Substitutions in an antibody Fv against tubulin-specific chaperone A

The target is tubulin-specific chaperone A from Agaricomycetes incertae sedis, or possibly one domain of it: MSEDNKVQAQLKRQLKIKTGIVQRYLKELALYKNETEDMQRKVDKLLADGVEGWDLKNARNMLEESKKMVPDTQGRLEKAVAELRDVTIQAKLDTGMHESEEYLKADEALEEAHL

Starting Fv, with VH and VL each numbered sequentially: VH: QVQLVQSGAEVRKPGASTKVSCKASGYKFTDYKMHWVRQAPGQGLEWMGIIRTWDGDTTYAQKLQGRVTMTRDTSTSTVYMELSSLRSEDTAVYYCARLGGRLLLEPTTDSYWGQGTLVTVSS VL: QSVLTQPSSVSGTPGQRVTISCSGSSSNIGSRDVNWYQQLPGTAPKLLIYGNNKRASGVPDRFSGSKSGTSASLAISGLQSEDEADYYCAARDSSRRTYVFGGGTKLTVL

In silico complex, binder last:
């Protein structure tokens, strides 16, 4: 395998793996945000119904625990995005790589992760 | 501390080109996209395009496709906007702006704009 | 011609509440968050509202934003003379990786 082909194969593997990691954390982040919204609605309903005491306190505690998962997952996503981005920069310097399926999927994942 | 400093005002003749620079400081340059926005005298804001600073990929407003080129130099944390085949209606203040956050899910609590560069196109 | 449609002008008197509308489409406001920018005369724009309804740093709570369907609204309560400015809505366009501004609304405080 030529030196260029070995480098391309290595980059394609890294692109595929790191794209999957970014996609997984994006999915997990959406799930935790949905969970937090669901818990917020439960707290809001208890307040609207005039519920007090343990049931409200417990619902609020569960909401606060759910809220903690979001920034933890965002931090992991940030690291995963930075690593994928580094590989795409290297891959883009290679004339044939930025048209590859692996590169295009990585690029789409980065676009989904950035504002 | 985030600061975007643009190159100075320019006067150009129709048919010429102009290239405006925007030097960024106070943040990690390659974590953020950079927008270019122009404003003709007495007119509203017109988005021109965006560059991804980490890989140089660009998207331009359809109206300007073929006349605008955006580039960046990561070693100097500088973006450039070049507009060719200038017309009198290209007379405007040109802004670089950091309008988004690093990640889709990271809140954007501020925007940062350069001071603006007046480009005047007259014969 | 702006992709996002705003009234060209709105006016009010000090202490009143005014609203500025922004109408778009399913590819922008319908699927993406709306931002609002304020531009005082002779200055660069500054972010006022992000994420449809969140205030940017240092923005008083008399500014608020909302979104419904493909339309968005900026509300300014307790209107003050320093609110006299141009206001722009903006959003990403999901179909093109582009950004769009509304045509702008001049707010006059009478």
């Amino acid at each position: 395998m030529s030196e260029d082909n070995k480098v391309q194969a290595q980059l394609k593997r890294q692109l595929k793996i790191k794209t999957g990691i970014v996609q997984r954390y994006l999915k997990e982040l959406a799930l935790y945000k949905n969970e937090t919204e669901d818990m917020q609605r439960k707290v809001d309903k208890l307040l609207a119904d005039g519920v007090e005491g343990w049931d409200l306190k417990n619902a609020r505690n569960m909401l606060e625990e759910s809220k903690k998962m979001v920034p933890d997952t965002q931090g992991r996503l940030e690291k995963a995005v930075a690593e994928l981005r580094d590989v795409t920069i290297q891959a883009k310097l290679d004339t044939g790589m930025h048209e590859s399926e692996e590169y295009l999927k990585a690029d789409e994942a980065l676009e989904e992760a950035h504002l | 501390q985030v600061q975007l400093v643009q190159s100075g005002a320019e006067v150009r003749k129709p048919g010429a080109s102009t290239k405006v620079s925007c030097k960024a400081s106070g943040y990690k340059f390659t974590d953020y996209k950079m927008h270019w926005v122009r404003q003709a005298p007495g007119q509203g804001l017109e988005w021109m395009g965006i560059i991804r600073t980490w890989d140089g990929d660009t998207t331009y407003a359809q109206k300007l496709q073929g006349r605008v080129t955006m580039t960046r130099d990561t070693s100097t944390s500088t973006v450039y906007m070049e507009l060719s085949s200038l017309r009198s209606e290209d007379t405007a203040v040109y802004y670089c702006a950091r309008l988004g956050g690093r990640l889709l899910l990271e809140p954007t609590t501020d925007s940062y704009w350069g001071q603006g560069t007046l480009v005047t196109v007259s014969s | 011609q702006s992709v996002l449609t705003q009234p060209s002008s709105v006016s009010g008197t000090p202490g009143q509440r005014v609203t500025i509308s922004c109408s778009g489409s399913s590819s922008n406001i319908g699927s993406r968050d709306v931002n609002w920018y304020q531009q005082l005369p002779g200055t660069a724009p500054k972010l006022l509202i992000y994420g449809n309804n969140k205030r940017a740093s240092g923005v008083p709570d008399r500014f608020s934003g909302s979104k419904s369907g493909t339309s968005a609204s900026l509300a300014i309560s307790g209107l003050q003379s320093e609110d006299e400015a141009d206001y722009y809505c903006a959003a990403r366009d999901s179909s093109r990786r582009t950004y769009v501004f509304g045509g702008g609304t001049k707010l006059t405080v009478l």

Every structure and every effect on binding described here is a computational prediction, not a measurement.

1. VH W54, in CDR-H2, packs against target R85 and H114. What happens when VH W54D exchanges its rings for a short acid? Prediction: the variant ranks far worse, and the starting design remains the parent. No reliable pose emerges. Aspartate could in principle pair with target R85, but that probably cannot replace tryptophan's broad packing surface.

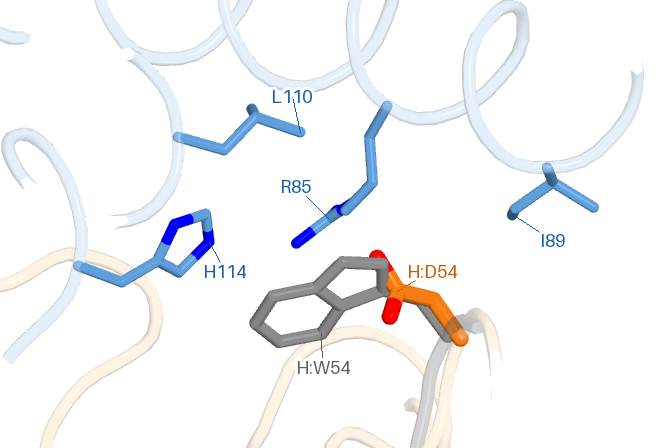
VH W54D laid onto the parent's pose near target R85, I89, L110 and H114, with the old side chain gray, the new one orange and target residues blue. Throughout, dashed lines are the polar contacts of just the one model drawn; only those that persist from model to model count as bonds in the text.

2. How does VH W54V fare, putting a small hydrophobic side chain in place of the tryptophan that rests on target R85 and H114? Prediction: the modelled interaction gets weaker, and the parent stays. Again the pose is too uncertain to read. Together, the two variants suggest that this site needs size or aromatic character beyond simple hydrophobicity.

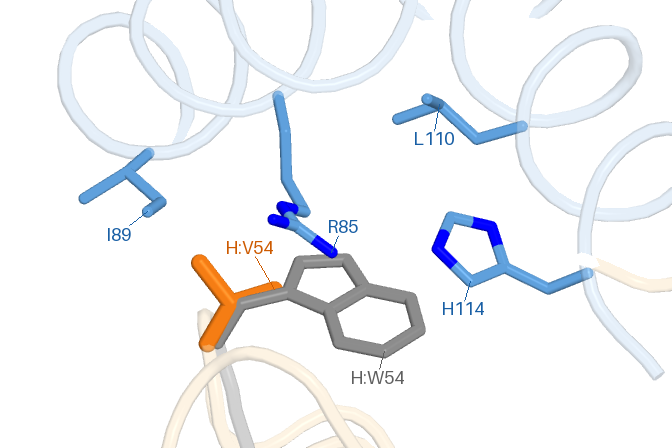
VH W54V laid onto the parent's pose near target R85, I89, L110 and H114.

3. In CDR-H3, VH L103 packs against target E78, V81 and A113. What does shortening it with VH L103V do? Prediction: the variant ranks better and becomes the parent. Valine sits against target L77 and E78. VH K33 now packs on target H114, and VL R92 gains contacts with target L115 and the E111 backbone, while VH L105 leaves target L29. The smaller side chain may let the neighbouring loops settle more closely.

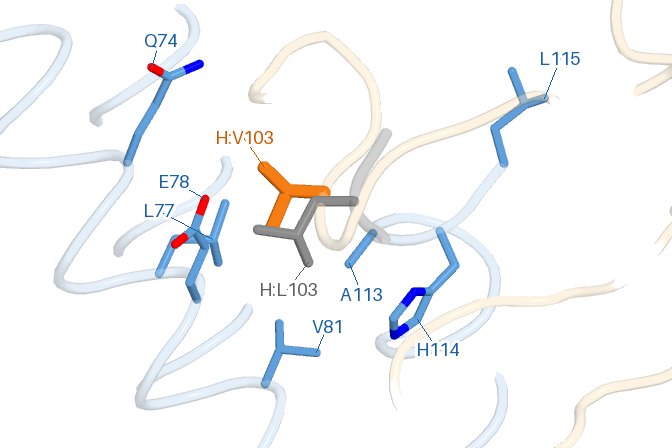
VH L103V with target residues including L77, E78, V81 and A113.

4. VH D31, in CDR-H1, forms a salt bridge with target R85. Does the extra carbon of VH D31E matter? Prediction: the ranking is about the same, so the parent keeps aspartate. Glutamate preserves the bridge and adds packing against the arginine. VH V103 gains a contact with target V81, while VH R102 loses one with target E78. Either acid appears able to supply the charge.

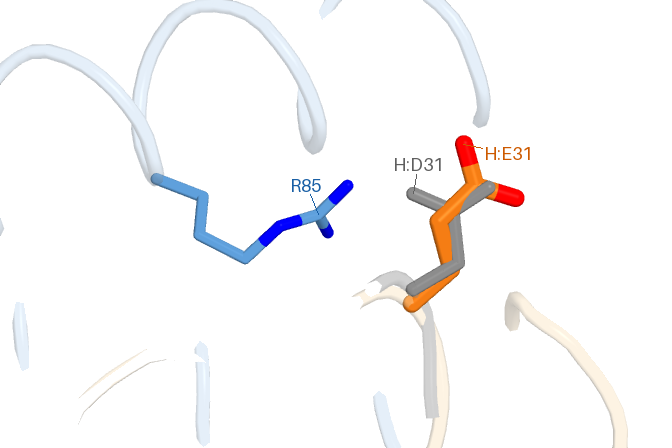
VH D31E beside target R85.

5. VL R97, in CDR-L3, makes a salt bridge with target D107 and packs against target E111. What follows from VL R97H? Prediction: the modelled interaction weakens, and the substitution is dropped. Histidine only grazes target E111 and makes no bridge to D107, although VH D57 gains one with target K92. Shorter and mostly uncharged, histidine probably suits this acidic stretch of helix less well.

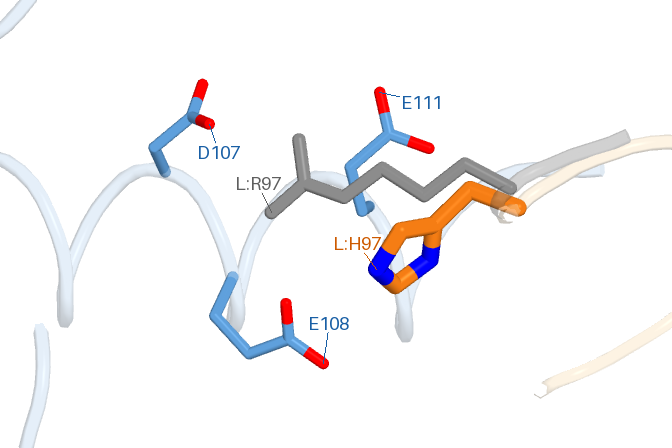
VL R97H with target D107, E108 and E111.

6. VH L104, in CDR-H3, packs against target A113, H114 and L115 and shares a backbone hydrogen bond with A113. What is the effect of a polar ring here, VH L104H? Prediction: the variant ranks roughly level with the parent, which is retained. Histidine keeps the backbone bond and the packing on target A113 and L115, loses H114, and adds a hydrogen bond to the E112 backbone. The position may be tolerant because its backbone does part of the work.

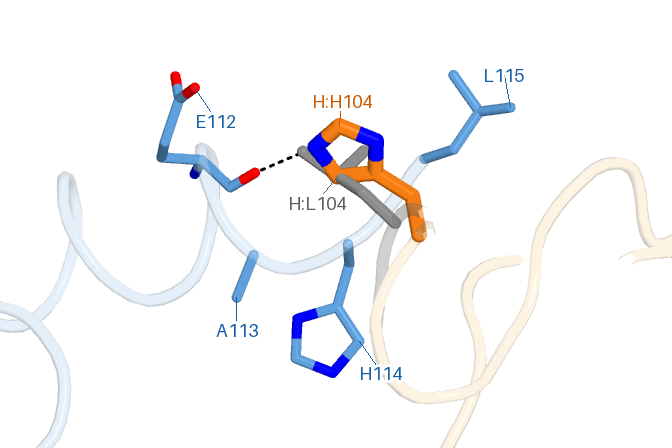
VH L104H with target E112, A113, H114 and L115.

7. VL R92, in CDR-L3, hydrogen-bonds to the backbone of target E111, E112 and H114 and packs against L115. How does VL R92S compare? Prediction: the modelled interaction gets weaker, leaving the parent in place. Serine just brushes target L115, and the salt bridge between VL R32 and target E112 also disappears. A small hydroxyl side chain probably cannot span the several backbone oxygens that arginine reaches.

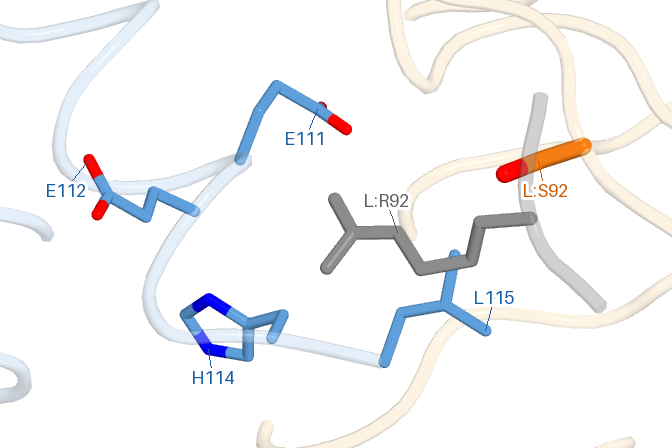
VL R92S with target E111, E112, H114 and L115.

8. VH E106, in CDR-H3, packs against target Q74 and lies near target E78, which is also negative. What comes of the neutral amide in VH E106N? Prediction: this variant ranks better and is carried forward as the parent. Asparagine keeps the contact with target Q74, and relief of the repulsion from E78 is the likely benefit. VH V103 gains target V81, and VH L105 picks up target L115 as VH K33 and VH L104 release it.

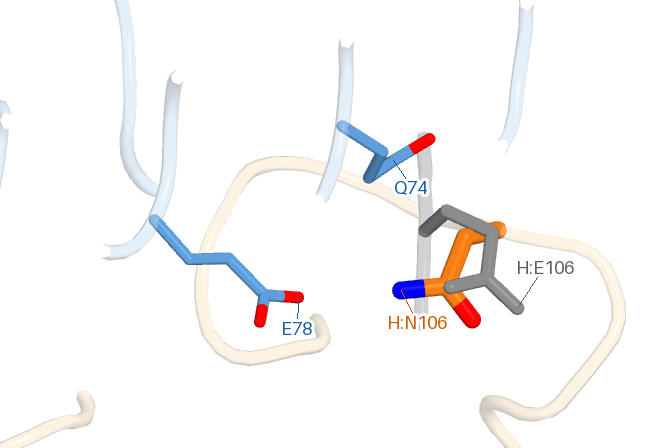
VH E106N with target Q74 and E78.

9. VH D31 still pairs with target R85. What does reversing its charge with VH D31K do? Prediction: the variant ranks far worse and is set aside. No dependable pose is found, so its contacts cannot be read. Lysine would remove the salt bridge and face arginine with another positive charge, an explanation consistent with glutamate being tolerated.

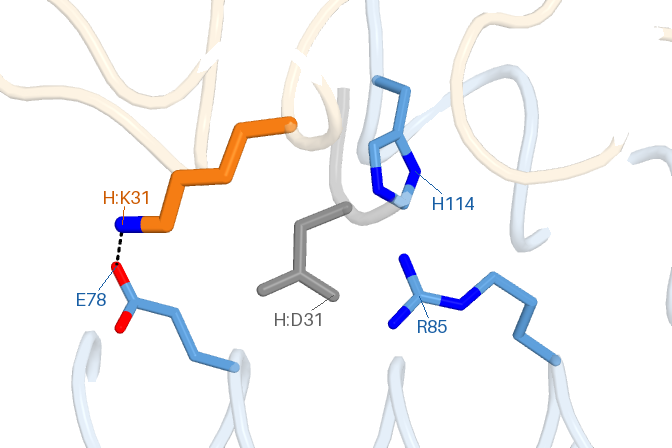
VH D31K with target E78, R85 and H114.

10. VH L105, in CDR-H3, packs against target L115. How does the more flexible hydrophobic side chain of VH L105M perform? Prediction: the predicted affinity falls, and the parent keeps leucine. Methionine makes no consistent contact with the target. Leucine's branched shape may hold this small nonpolar contact more steadily.

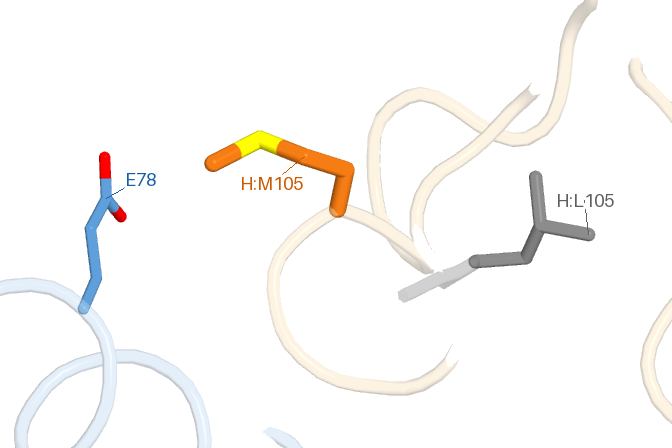
VH L105M near target E78, with the parent laid onto the new pose.

11. In the current parent, VL R92 bonds to the backbone of target E111, E112 and H114 and packs against E112 and L115. What does VL R92T bring? Prediction: a large decrease in predicted affinity, so arginine stays. Threonine finds no lasting contact and the pose shifts. VH K33 loses its hydrogen bond to target H114, while VH K28 and VH R52 lie near the like charges of target R85 and K92, respectively. As with serine, the missing reach and hydrogen bonds probably matter.

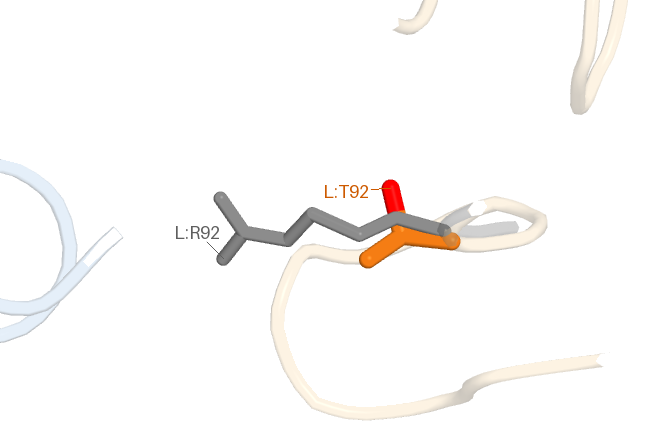
VL R92T, with the parent laid onto the new pose and no target residue close enough to draw.

12. VH R102, in CDR-H3, packs against target E78. What happens with an aromatic ring there, VH R102F? Prediction: the modelled interaction gets much weaker, and the parent stands. Phenylalanine packs against target H114 and L115 instead. VH V103 loses target E78 and V81, and VH L104 loses its backbone bond to target A113. The ring seems to gain its contacts at the expense of the rest of the loop.

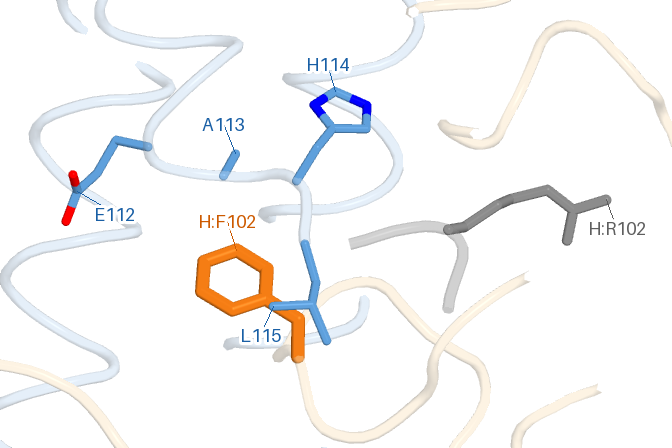
VH R102F with target E112, A113, H114 and L115, the parent laid onto the new pose.

13. VH R102Y replaces the same arginine, which lies against target E78, with a ring bearing a hydroxyl. How does it rank? Prediction: worse than the parent, which is kept. The pose shifts, and tyrosine makes only glancing contact with target K33. VH Y32 and VH K33 gain contacts with target L115, but VH V103 comes away from target L77, E78 and V81. Again the cost probably lies in unseating CDR-H3.

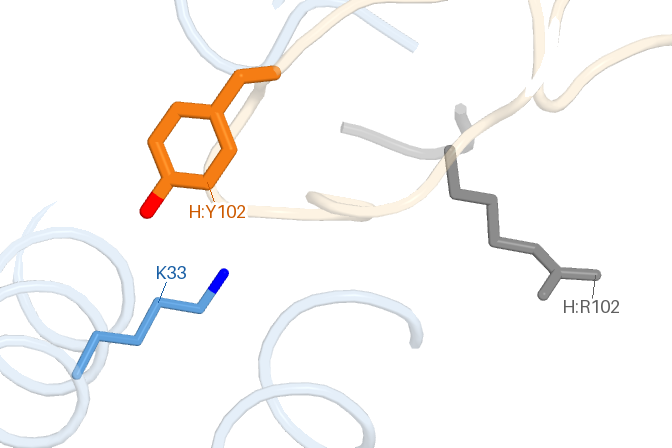
VH R102Y near target K33, with the parent laid onto the new pose.

14. VH D55, in CDR-H2, packs against target K92 and forms a salt bridge with it, while sitting near the like charge of target D107. What is the net effect of VH D55M? Prediction: the predicted affinity falls sharply, and the substitution is not kept. Methionine packs against target T88, I89 and K92, but the bridge is gone. VH L105 also loses target L115, and VL R92 loses its bond to the target E112 backbone while gaining a bridge to E111. The charge pair with target K92 may be worth more than the added packing.

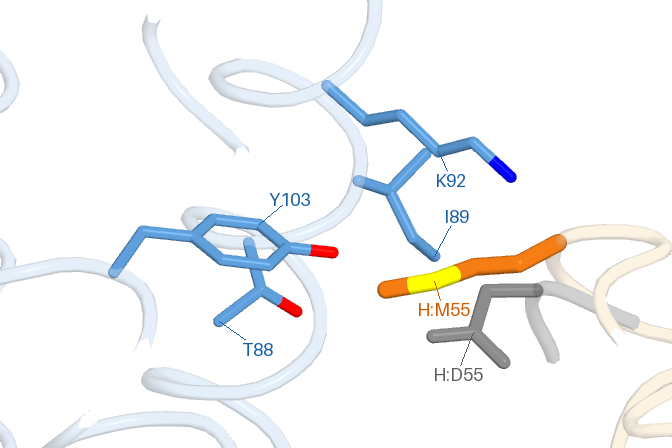
VH D55M with target T88, I89, K92 and Y103.

15. What about VH R102H, which swaps the arginine packed against target E78 for a smaller, polar ring? Prediction: it ranks far worse, and the parent is unchanged. Histidine has no stable target contact, and VH V103 loses target L77, E78 and V81. All three rings disturb this neighbour, suggesting that a long, flexible, positive side chain helps seat the loop beside target E78.

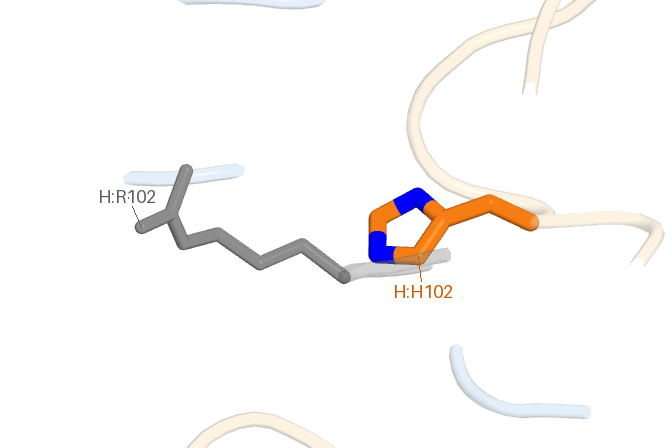
VH R102H, with the parent laid onto the new pose and no target residue near enough to show.

The best design is variant 8, carrying VH L103V + VH E106N. It ranks far better than the start, and its predicted interface is moderately confident.

Final Fv: VH: QVQLVQSGAEVRKPGASTKVSCKASGYKFTDYKMHWVRQAPGQGLEWMGIIRTWDGDTTYAQKLQGRVTMTRDTSTSTVYMELSSLRSEDTAVYYCARLGGRVLLNPTTDSYWGQGTLVTVSS VL: QSVLTQPSSVSGTPGQRVTISCSGSSSNIGSRDVNWYQQLPGTAPKLLIYGNNKRASGVPDRFSGSKSGTSASLAISGLQSEDEADYYCAARDSSRRTYVFGGGTKLTVL

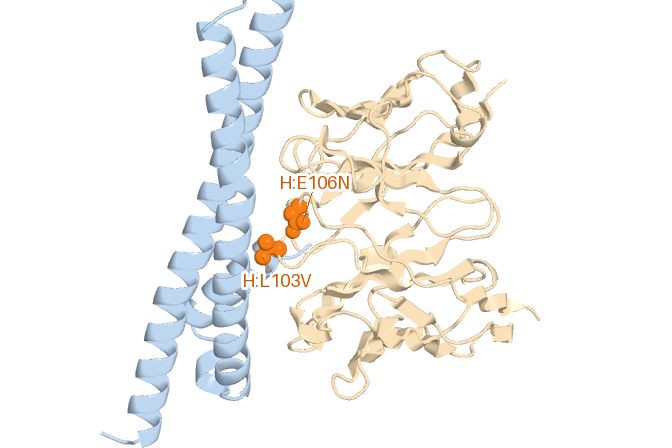
The final complex, with the target pale blue, the Fv pale orange and the side chains that differ from the start as orange spheres.

Along target Q74, L77, E78 and V81, the predictions favor a well-seated CDR-H3, with arginine at VH 102, compact valine at VH 103 and neutral asparagine at VH 106. Around target R85, they favor an acid at VH 31 and tryptophan at VH 54, with aspartate at VH 55 to pair with target K92.

The acidic stretch of target D107, E108, E111 and E112 appears to want long, positive side chains. Arginines at VL 92 and VL 97 outrank every replacement tried, and VH K33, VH R52 and VL R32 add salt bridges whose importance is untested. Near target A113 and L115, VH 104 accepts leucine or histidine, both keeping the backbone hydrogen bond, while VH 105 does better with leucine than methionine.

The predictions argue against rings at VH 102, an acid at VH 106, a positive charge at VH 31, small side chains at VH 54 or VL 92, and trading the salt bridge at VH 55 for hydrophobic packing.